Mutating a nanobody against a RelE/ParE family toxin

The target is a type II toxin-antitoxin system RelE/ParE family toxin from Methanobacteriaceae.

Target sequence: MVKKEFIDLNDVFPEVEFNDKFVADYSRRVKSKDWKGKIRVQLKKIICDPLTGKPMRRVRKGTREVYLDSYRLAYLYSKDDDILKFLRIYHKDNQ

Starting nanobody, numbered sequentially rather than by an antibody scheme: QVQLVESGGALVQPGGSLRLSCAASGFTVKSSSMRWYRQAPGKEREWVAGMRSSGSSTSYEDSVKGRFTISRDDARNTVYLQMNSLKPEDTAVYYCNVLEDGEYWGQGTQVTVSS

In silico complex, binder last:
């Protein structure tokens, strides 16, 4: 169901992975059409430049975040084999 | 807890074969991107092979293409590295690696290729 909303991203970049928690976060937390649009723009930006997000602590090596208003979008990028995996969407107050 | 335990490392002669195993727990190997790395003495750890969950694609570092094969057994939740035509330069500690909600490593298994 939620995978259909991202099918166009998989067509352009088939190695992009979506964690089940990311899909659940998107379905539960991102309700408005405006926010869905903003999230999708951010996803495309990350796909074009996976190093754009802020690196997380060393314990979670390869994990990055981008900030979009009150939301944080967490993803994992491995430069060694060019794997991009979207992990979570969460509100800053739920950090 | 994500855990990875490598086994199968041994001393082998040049031209020999060896199969490494990576037993996984705390996640399902079928749904994860699984990788093998190696680290030779005095060198940095380097990526060797990978297997993606979606699409079931595999990839290899150039020096091992045609000699090494990554595979998995979903029922045993285990990933393998079949190593054929082994050379002295393949001597290293081999590590299993997974991308889940972060990057996780096993403790490694020693492979030594020597006459």
């Amino acid at each position: 169901m939620v995978k259909k909303e991202f099918i166009d991203l998989n067509d352009v970049f088939p190695e992009v992975e979506f964690n089940d928690k990311f899909v659940a976060d998107y379905s539960r937390r991102v309700k408005s059409k405006d926010w869905k649009g903003k999230i999708r723009v951010q996803l495309k930006k990350i796909i074009c430049d996976p190093l754009t997000g802020k690196p997380m602590r060393r314990v979670r090596k390869g994990t990055r975040e981008v900030y979009l208003d009150s939301y944080r979008l967490a993803y994992l990028y491995s430069k060694d084999d060019d794997i991009l995996k979207f992990l979570r969407i969460y509100h800053k107050d739920n950090q | 807890q994500v855990q990875l335990v490598e086994s199968g490392g041994a001393l082998v002669q040049p031209g020999g074969s060896l199969r490494l195993s990576c037993a996984a727990s705390g996640f399902t190997v079928k749904s994860s991107s699984m990788r093998w790395y190696r680290q030779a003495p005095g060198k940095e750890r380097e990526w060797v092979a990978g297997m993606r969950s979606s699409g079931s694609s595999t990839s290899y570092e150039d020096s091992v293409k045609g000699r090494f094969t990554i595979s998995r057994d979903d029922a045993r939740n285990t990933v393998y590295l079949q190593m054929n035509s082994l050379k002295p330069e393949d001597t290293a500690v081999y590590y299993c690696n997974v991308l889940e909600d972060g990057e996780y490593w096993g403790q490694g298994t020693q492979v030594t290729v020597s006459s």

All structures and binding effects described here are computed predictions, not laboratory measurements.

Design 1. After p.Ser31Phe/p.Glu100Tyr/p.Glu103Ser, the binder is predicted to bind far more loosely. In the starting binder, Ser31 in CDR1 has no lasting contact, while Glu100 and Glu103 in CDR3 graze target Lys85 and Lys61, respectively. Removing acids near lysines may cost some attraction, but the mutant cannot be placed reliably on the target, so its contacts are unknown. The starting sequence remains the running best.

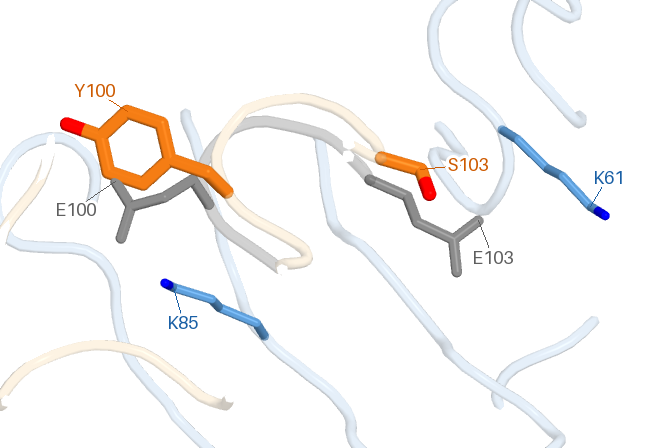
Mutations p.Glu100Tyr/p.Glu103Ser are overlaid on the earlier pose near target Lys61 and Lys85, with old side chains gray, new ones orange and target residues blue. These views use one predicted model apiece and draw its polar contacts as dashes; the description keeps to bonds found in a majority of the models.

Design 2. Modelling p.Arg35Pro/p.Arg52Asn/p.Leu99Met suggests much poorer binding to the target. Beforehand, binder Arg35 forms a salt bridge with target Asp81 and a hydrogen bond with Ser78. Binder Arg52 in CDR2 hydrogen-bonds to the target backbone at Glu15, Asp81 and Asp82, and binder Leu99 rests against target Leu76 and Ile83. Neither proline nor asparagine has arginine's reach or charge, a plausible handicap beside these acidic loops. No dependable pose emerges, and the mutations are dropped.

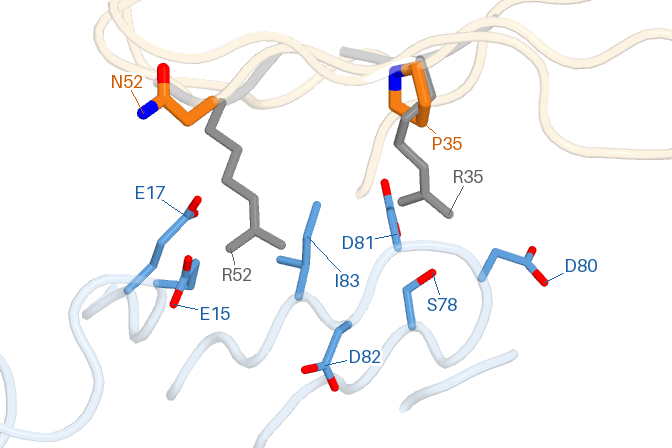
Mutations p.Arg52Asn/p.Arg35Pro are overlaid on the earlier pose beside target Glu15, Ser78, Asp81 and Asp82.

Design 3. With p.Ser31Asp/p.Leu99Phe/p.Glu103Gln included, the binder is expected to fall far short of the running best. Of the replaced residues, only Leu99 is well engaged, adding a backbone hydrogen bond with target Lys85 to its hydrophobic contacts. A phenyl ring may fit poorly against the target's strands, but the mutant's placement is too uncertain to tell. Nothing carries forward.

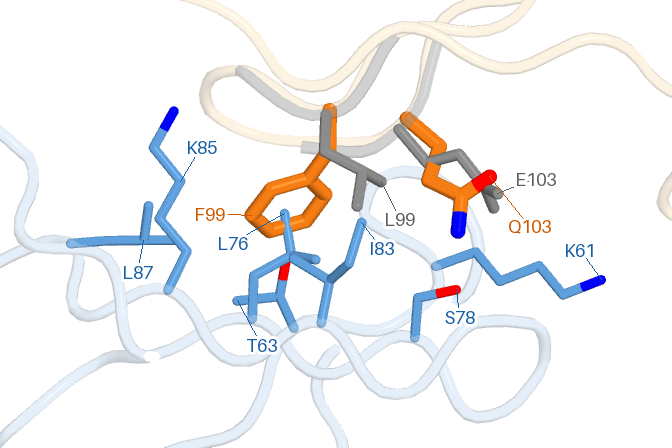
Mutations p.Leu99Phe/p.Glu103Gln appear on the earlier pose with target Lys61, Leu76, Ile83 and Lys85.

Design 4. With p.Ser54Asp/p.Leu99Phe/p.Asp101Glu, the binder's predicted grip on the target is far worse. Binder Ser54 has no stable partner beforehand, and Asp101 only brushes target Thr63 and Leu87. The recurrence of Phe99 makes it a suspect, though it is not isolated and no trustworthy pose results. The set is discarded.

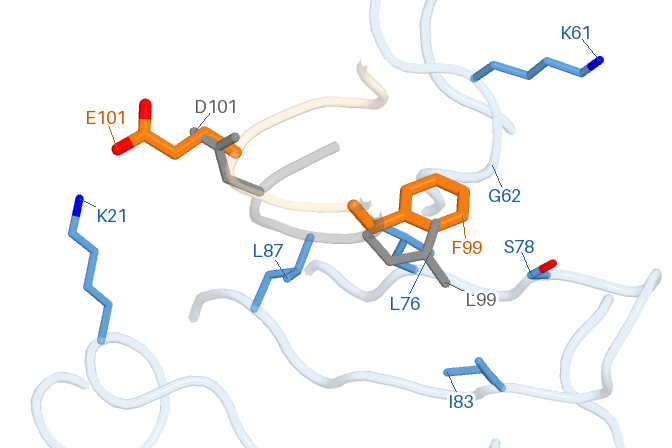
Mutations p.Leu99Phe/p.Asp101Glu are laid onto the earlier pose near target Leu76, Ile83 and Leu87.

Design 5. For the binder carrying p.Ser56Gly/p.Glu100Tyr/p.Glu103Ser, the computed association is strongly disfavored relative to the running best. Binder Ser56 has no persistent contact to lose, and the CDR3 mutations repeat those of design 1, again leaving the pose unresolved. That points toward the shared pair without separating its members. The running best is unchanged.

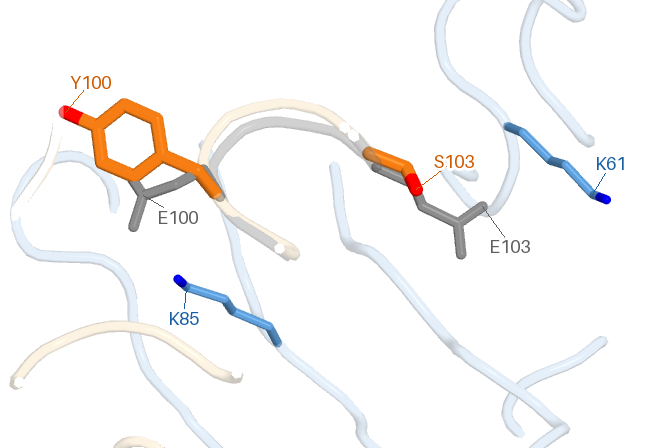
Mutations p.Glu100Tyr/p.Glu103Ser appear on the earlier pose with target Lys61 and Lys85.

Design 6. After p.Ser33Asn/p.Ser54Asp/p.Leu99Phe, binding is predicted to be much looser. Binder Ser33 originally hydrogen-bonds to target Glu17 and lies against Ile83, where the larger asparagine may not fit. However, the other mutations also occur in design 4 and could account for the loss. The new contacts are undetermined, and none of the mutations is kept.

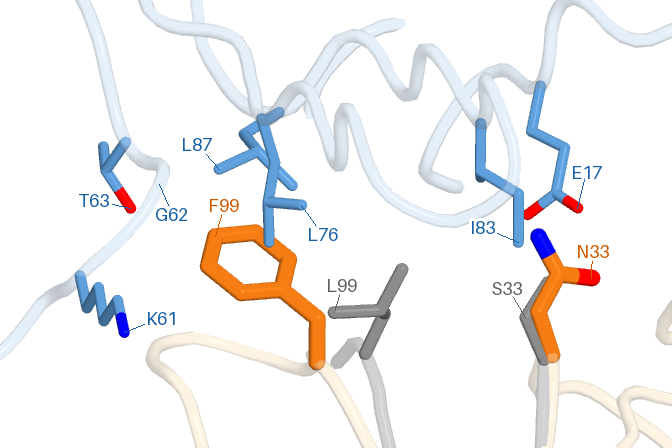
Mutations p.Leu99Phe/p.Ser33Asn are overlaid on the earlier pose near target Glu17, Leu76 and Ile83.

Design 7. Modelling p.Ser54Thr/p.Ser56Gly/p.Gly102Glu suggests far poorer binding. Neither binder serine holds the target steadily, and Gly102 only skims target Thr63 and Leu76. With no credible placement for the mutant, the contacts do not explain the result. The starting sequence stays.

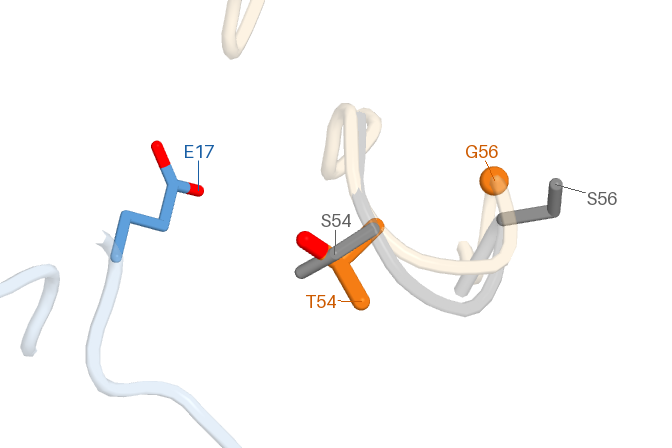
Mutations p.Ser54Thr/p.Ser56Gly are laid onto the earlier pose with target Glu17.

Design 8. Once p.Arg52Leu/p.Leu99Tyr/p.Gly102Phe is included, the binder is expected to trail the running best by a wide margin. Leucine's side chain cannot reproduce the hydrogen bonds from binder Arg52 to the target backbone, and CDR3 acquires aromatic bulk at positions near target Leu76. Either change could matter, and the pose is too doubtful to decide. The mutations are set aside.

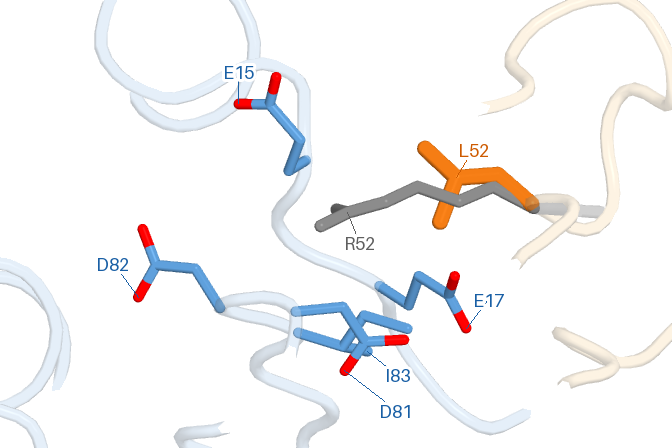
Mutation p.Arg52Leu appears on the earlier pose with target Glu15, Asp81, Asp82 and Ile83.

Design 9. With p.Ser33Leu/p.Arg35Tyr/p.Ser53Gly, the modelled binder grips the target much worse. It gives up the hydroxyl of Ser33 beside target Glu17 and the charge that pairs with target Asp81, while binder Ser53 has only a marginal contact to lose. Weaker polar complementarity is a reasonable inference, although no reliable complex is available to check it. Nothing is retained.

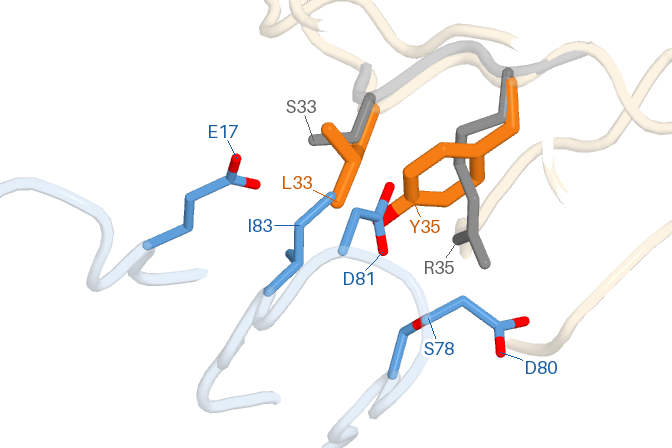
Mutations p.Arg35Tyr/p.Ser33Leu are overlaid on the earlier pose near target Glu17, Ser78, Asp81 and Ile83.

Design 10. For the binder carrying p.Arg35Gln alone, predicted association is heavily disfavored relative to the running best. This single mutation is enough to leave the pose unsettled. Glutamine can still hydrogen-bond, but it is shorter and neutral, so it cannot replace the salt bridge to target Asp81 and may not reach Ser78. Binder Arg35 appears to be an anchor, and it stays.

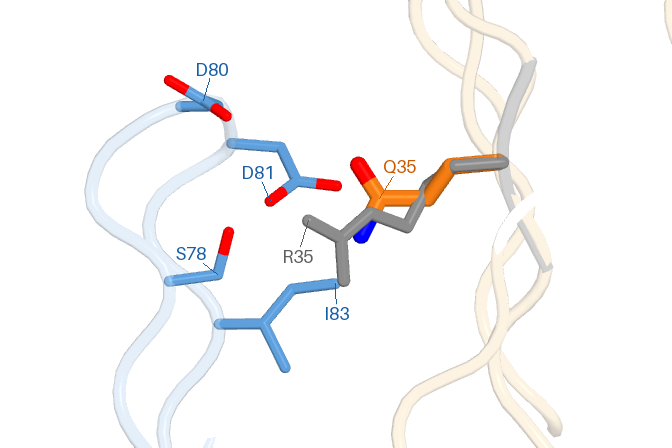
Mutation p.Arg35Gln is laid onto the earlier pose beside target Ser78, Asp80 and Asp81.

Design 11. After p.Ser33Thr/p.Arg52Gln/p.Ser53Ile, the binder is expected to bind far more weakly. Branched side chains replace the binder serines near target Glu17, and glutamine shortens and neutralizes the side chain that reaches the target's acidic loops. Crowding and lost hydrogen bonds are both possible, but the new arrangement is uncertain. The running best stands.

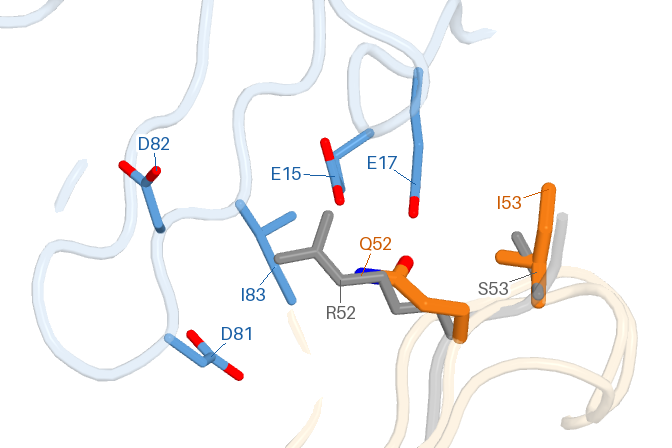
Mutations p.Arg52Gln/p.Ser53Ile appear on the earlier pose with target Glu15, Glu17, Asp81 and Asp82.

Design 12. Modelling p.Gly102Ile by itself suggests much poorer binding. Binder Gly102 makes only glancing contact with target Thr63 and Leu76, yet the mutant finds no convincing pose. Isoleucine branches close to the backbone and may restrict the shape of CDR3 or fit awkwardly against the target. A lightly contacting position can evidently still be sensitive, and the mutation is dropped.

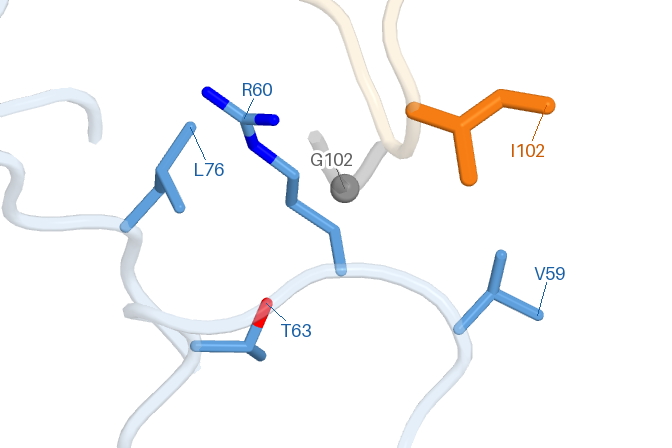
Mutation p.Gly102Ile is shown with target Val59, Arg60, Thr63 and Leu76.

Design 13. With p.Arg35Gly/p.Leu99Val/p.Gly102Trp included, the binder is predicted to underperform the running best severely. Losing binder Arg35 could suffice, judging from design 10. Valine also has less reach toward target Leu76 and Ile83, and tryptophan adds bulk nearby, but the ill-defined complex leaves their roles open. The set is not adopted.

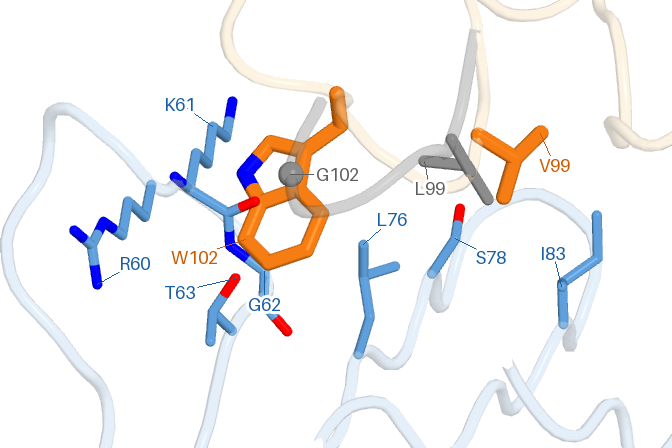
Mutations p.Gly102Trp/p.Leu99Val are overlaid on the earlier pose near target Arg60, Thr63, Leu76 and Ile83.

Design 14. With p.Arg35Lys/p.Glu100Thr/p.Glu103Trp, the computed grip is far worse. Lysine keeps the charge at binder position 35 but lacks the broad guanidinium group that may let arginine engage target Ser78 and Asp81 together. Binder Glu100 and Glu103 are also replaced, as in designs 1 and 5, so lysine cannot be singled out. The pose is unreliable, and the starting sequence remains.

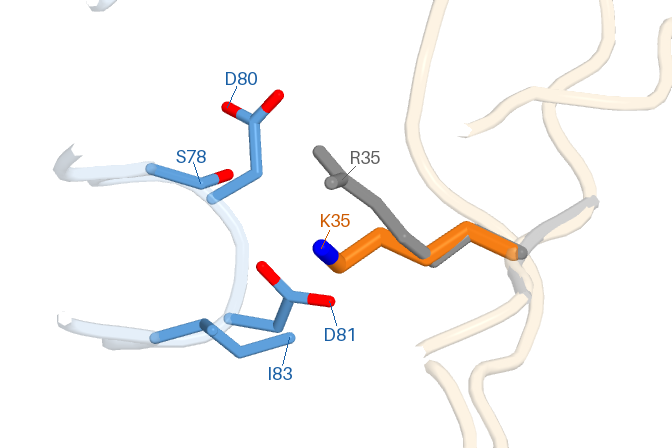
Mutation p.Arg35Lys appears on the earlier pose beside target Ser78, Asp80 and Asp81.

Design 15. For the binder carrying p.Ser33Pro, predicted association is favored over the running best. The serine's hydrogen bond to target Glu17 disappears, and the proline ring nestles against Glu17 and Ile83. Hydrogen bonds appear elsewhere: binder Ser32 and the backbone of Glu100 engage target Lys85, and the backbone of binder Ser53 engages target Glu17. Binder Leu99 loses its packing against target Leu76. Proline may stiffen CDR1 and seat the neighboring loops more favorably, outweighing these losses. This design becomes the running best.

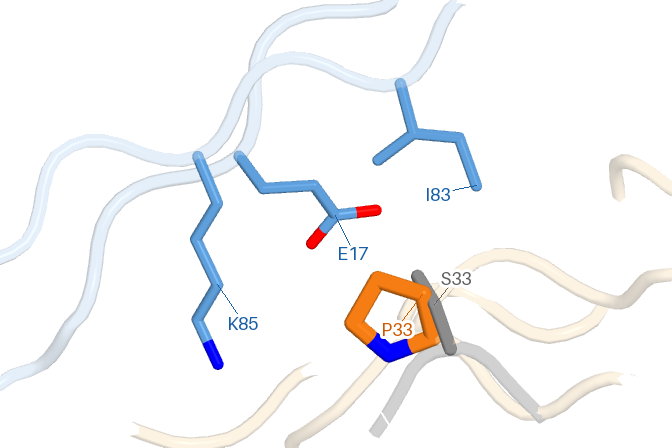
Mutation p.Ser33Pro is shown with target Glu17, Ile83 and Lys85.

Design 16. After p.Ser53Glu is added to the Pro33 binder, it is predicted to bind much more loosely. Binder Ser53 bonds to target Glu17 through both backbone and side chain. Glutamate keeps the backbone bond and lies against Glu17, but trades the hydroxyl's bond for a negative charge close to another, which probably repels. Binder Arg52 also loses its bond to the backbone of target Asp82, although binder Leu99 regains target Leu76. Ser53 is kept.

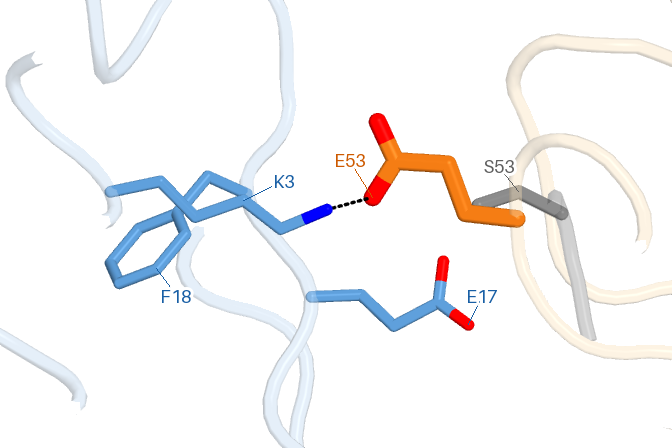
Mutation p.Ser53Glu is shown with target Lys3, Glu17 and Phe18.

Design 17. Modelling p.Ser32Asn/p.Glu100Phe/p.Gly102His on the Pro33 binder suggests better binding to the target. Asn32 preserves the hydrogen bond to target Lys85, and Phe100 preserves its own through the backbone, which does not require an acidic side chain. Binder His102 only brushes target Val59, Arg60 and Leu76, while a salt bridge from binder Asp101 to target Arg60 is lost. These contacts do not explain the gain, and no single mutation can take the credit. The result does show that position 102 need not be glycine in this background. All three mutations join the running best.

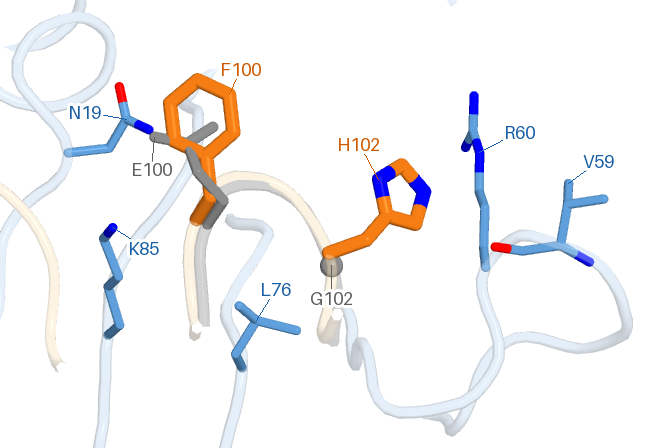
Mutations p.Glu100Phe/p.Gly102His are shown with target Asn19, Val59, Arg60, Leu76 and Lys85.

Design 18. With p.Ser53Asn/p.Leu99Met/p.His102Leu included, the binder is expected to lag far behind the running best. The mutations replace the hydroxyl that bonds to target Glu17, the leucine lying against target Leu76 and Ile83, and a peripheral histidine. Even conservative swaps alter length and shape, which may spoil the fit, but the mutant has no secure pose in which to trace the cause. They are dropped.

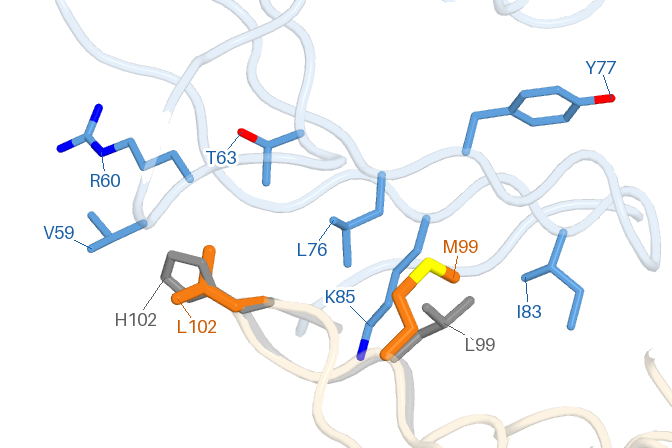
Mutations p.Leu99Met/p.His102Leu are overlaid on the earlier pose near target Val59, Arg60, Leu76 and Ile83.

The overall best is design 17, carrying p.Ser32Asn/p.Ser33Pro/p.Glu100Phe/p.Gly102His. It is predicted to bind far better than the start, with moderate confidence in its modelled interface.

Final sequence: QVQLVESGGALVQPGGSLRLSCAASGFTVKSNPMRWYRQAPGKEREWVAGMRSSGSSTSYEDSVKGRFTISRDDARNTVYLQMNSLKPEDTAVYYCNVLFDHEYWGQGTQVTVSS

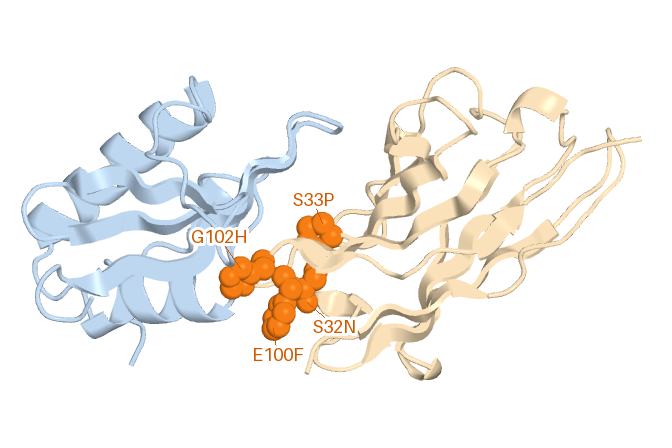
The whole final complex shows the target in pale blue and the binder in pale orange, with side chains that differ from the start as orange spheres.

Against this target, the predictions favor positive charge and hydrogen-bond donors facing the acidic loops. Binder Arg35 pairs with target Asp81 and Ser78, and every design replacing it fares far worse. Binder Arg52 holds the target backbone at Glu15 and Asp82 and also looks worth keeping, though it is never mutated alone. The binder's framework residues Tyr37 and Trp47, which go untested, add aromatic packing and hydrogen bonds around target Asp80 and Asp81.

Near target Glu17 and Ile83, the predictions favor a compact proline at binder position 33, with a small, neutral donor such as serine at 53 bonding to Glu17. Along the target's strands, they favor leucine at binder position 99 against target Leu76 and Ile83, with target Lys85 held by a polar side chain at binder position 32 and the backbone at 99 and 100. Binder Asn32, Phe100 and His102 are supported only as a group alongside Pro33. The clearest things to avoid in the binder are losing Arg35, placing an acid at 53 and putting isoleucine at 102. Replacing Leu99, or Glu100 and Glu103 together, also looks unfavorable, though that evidence comes only from combined mutations.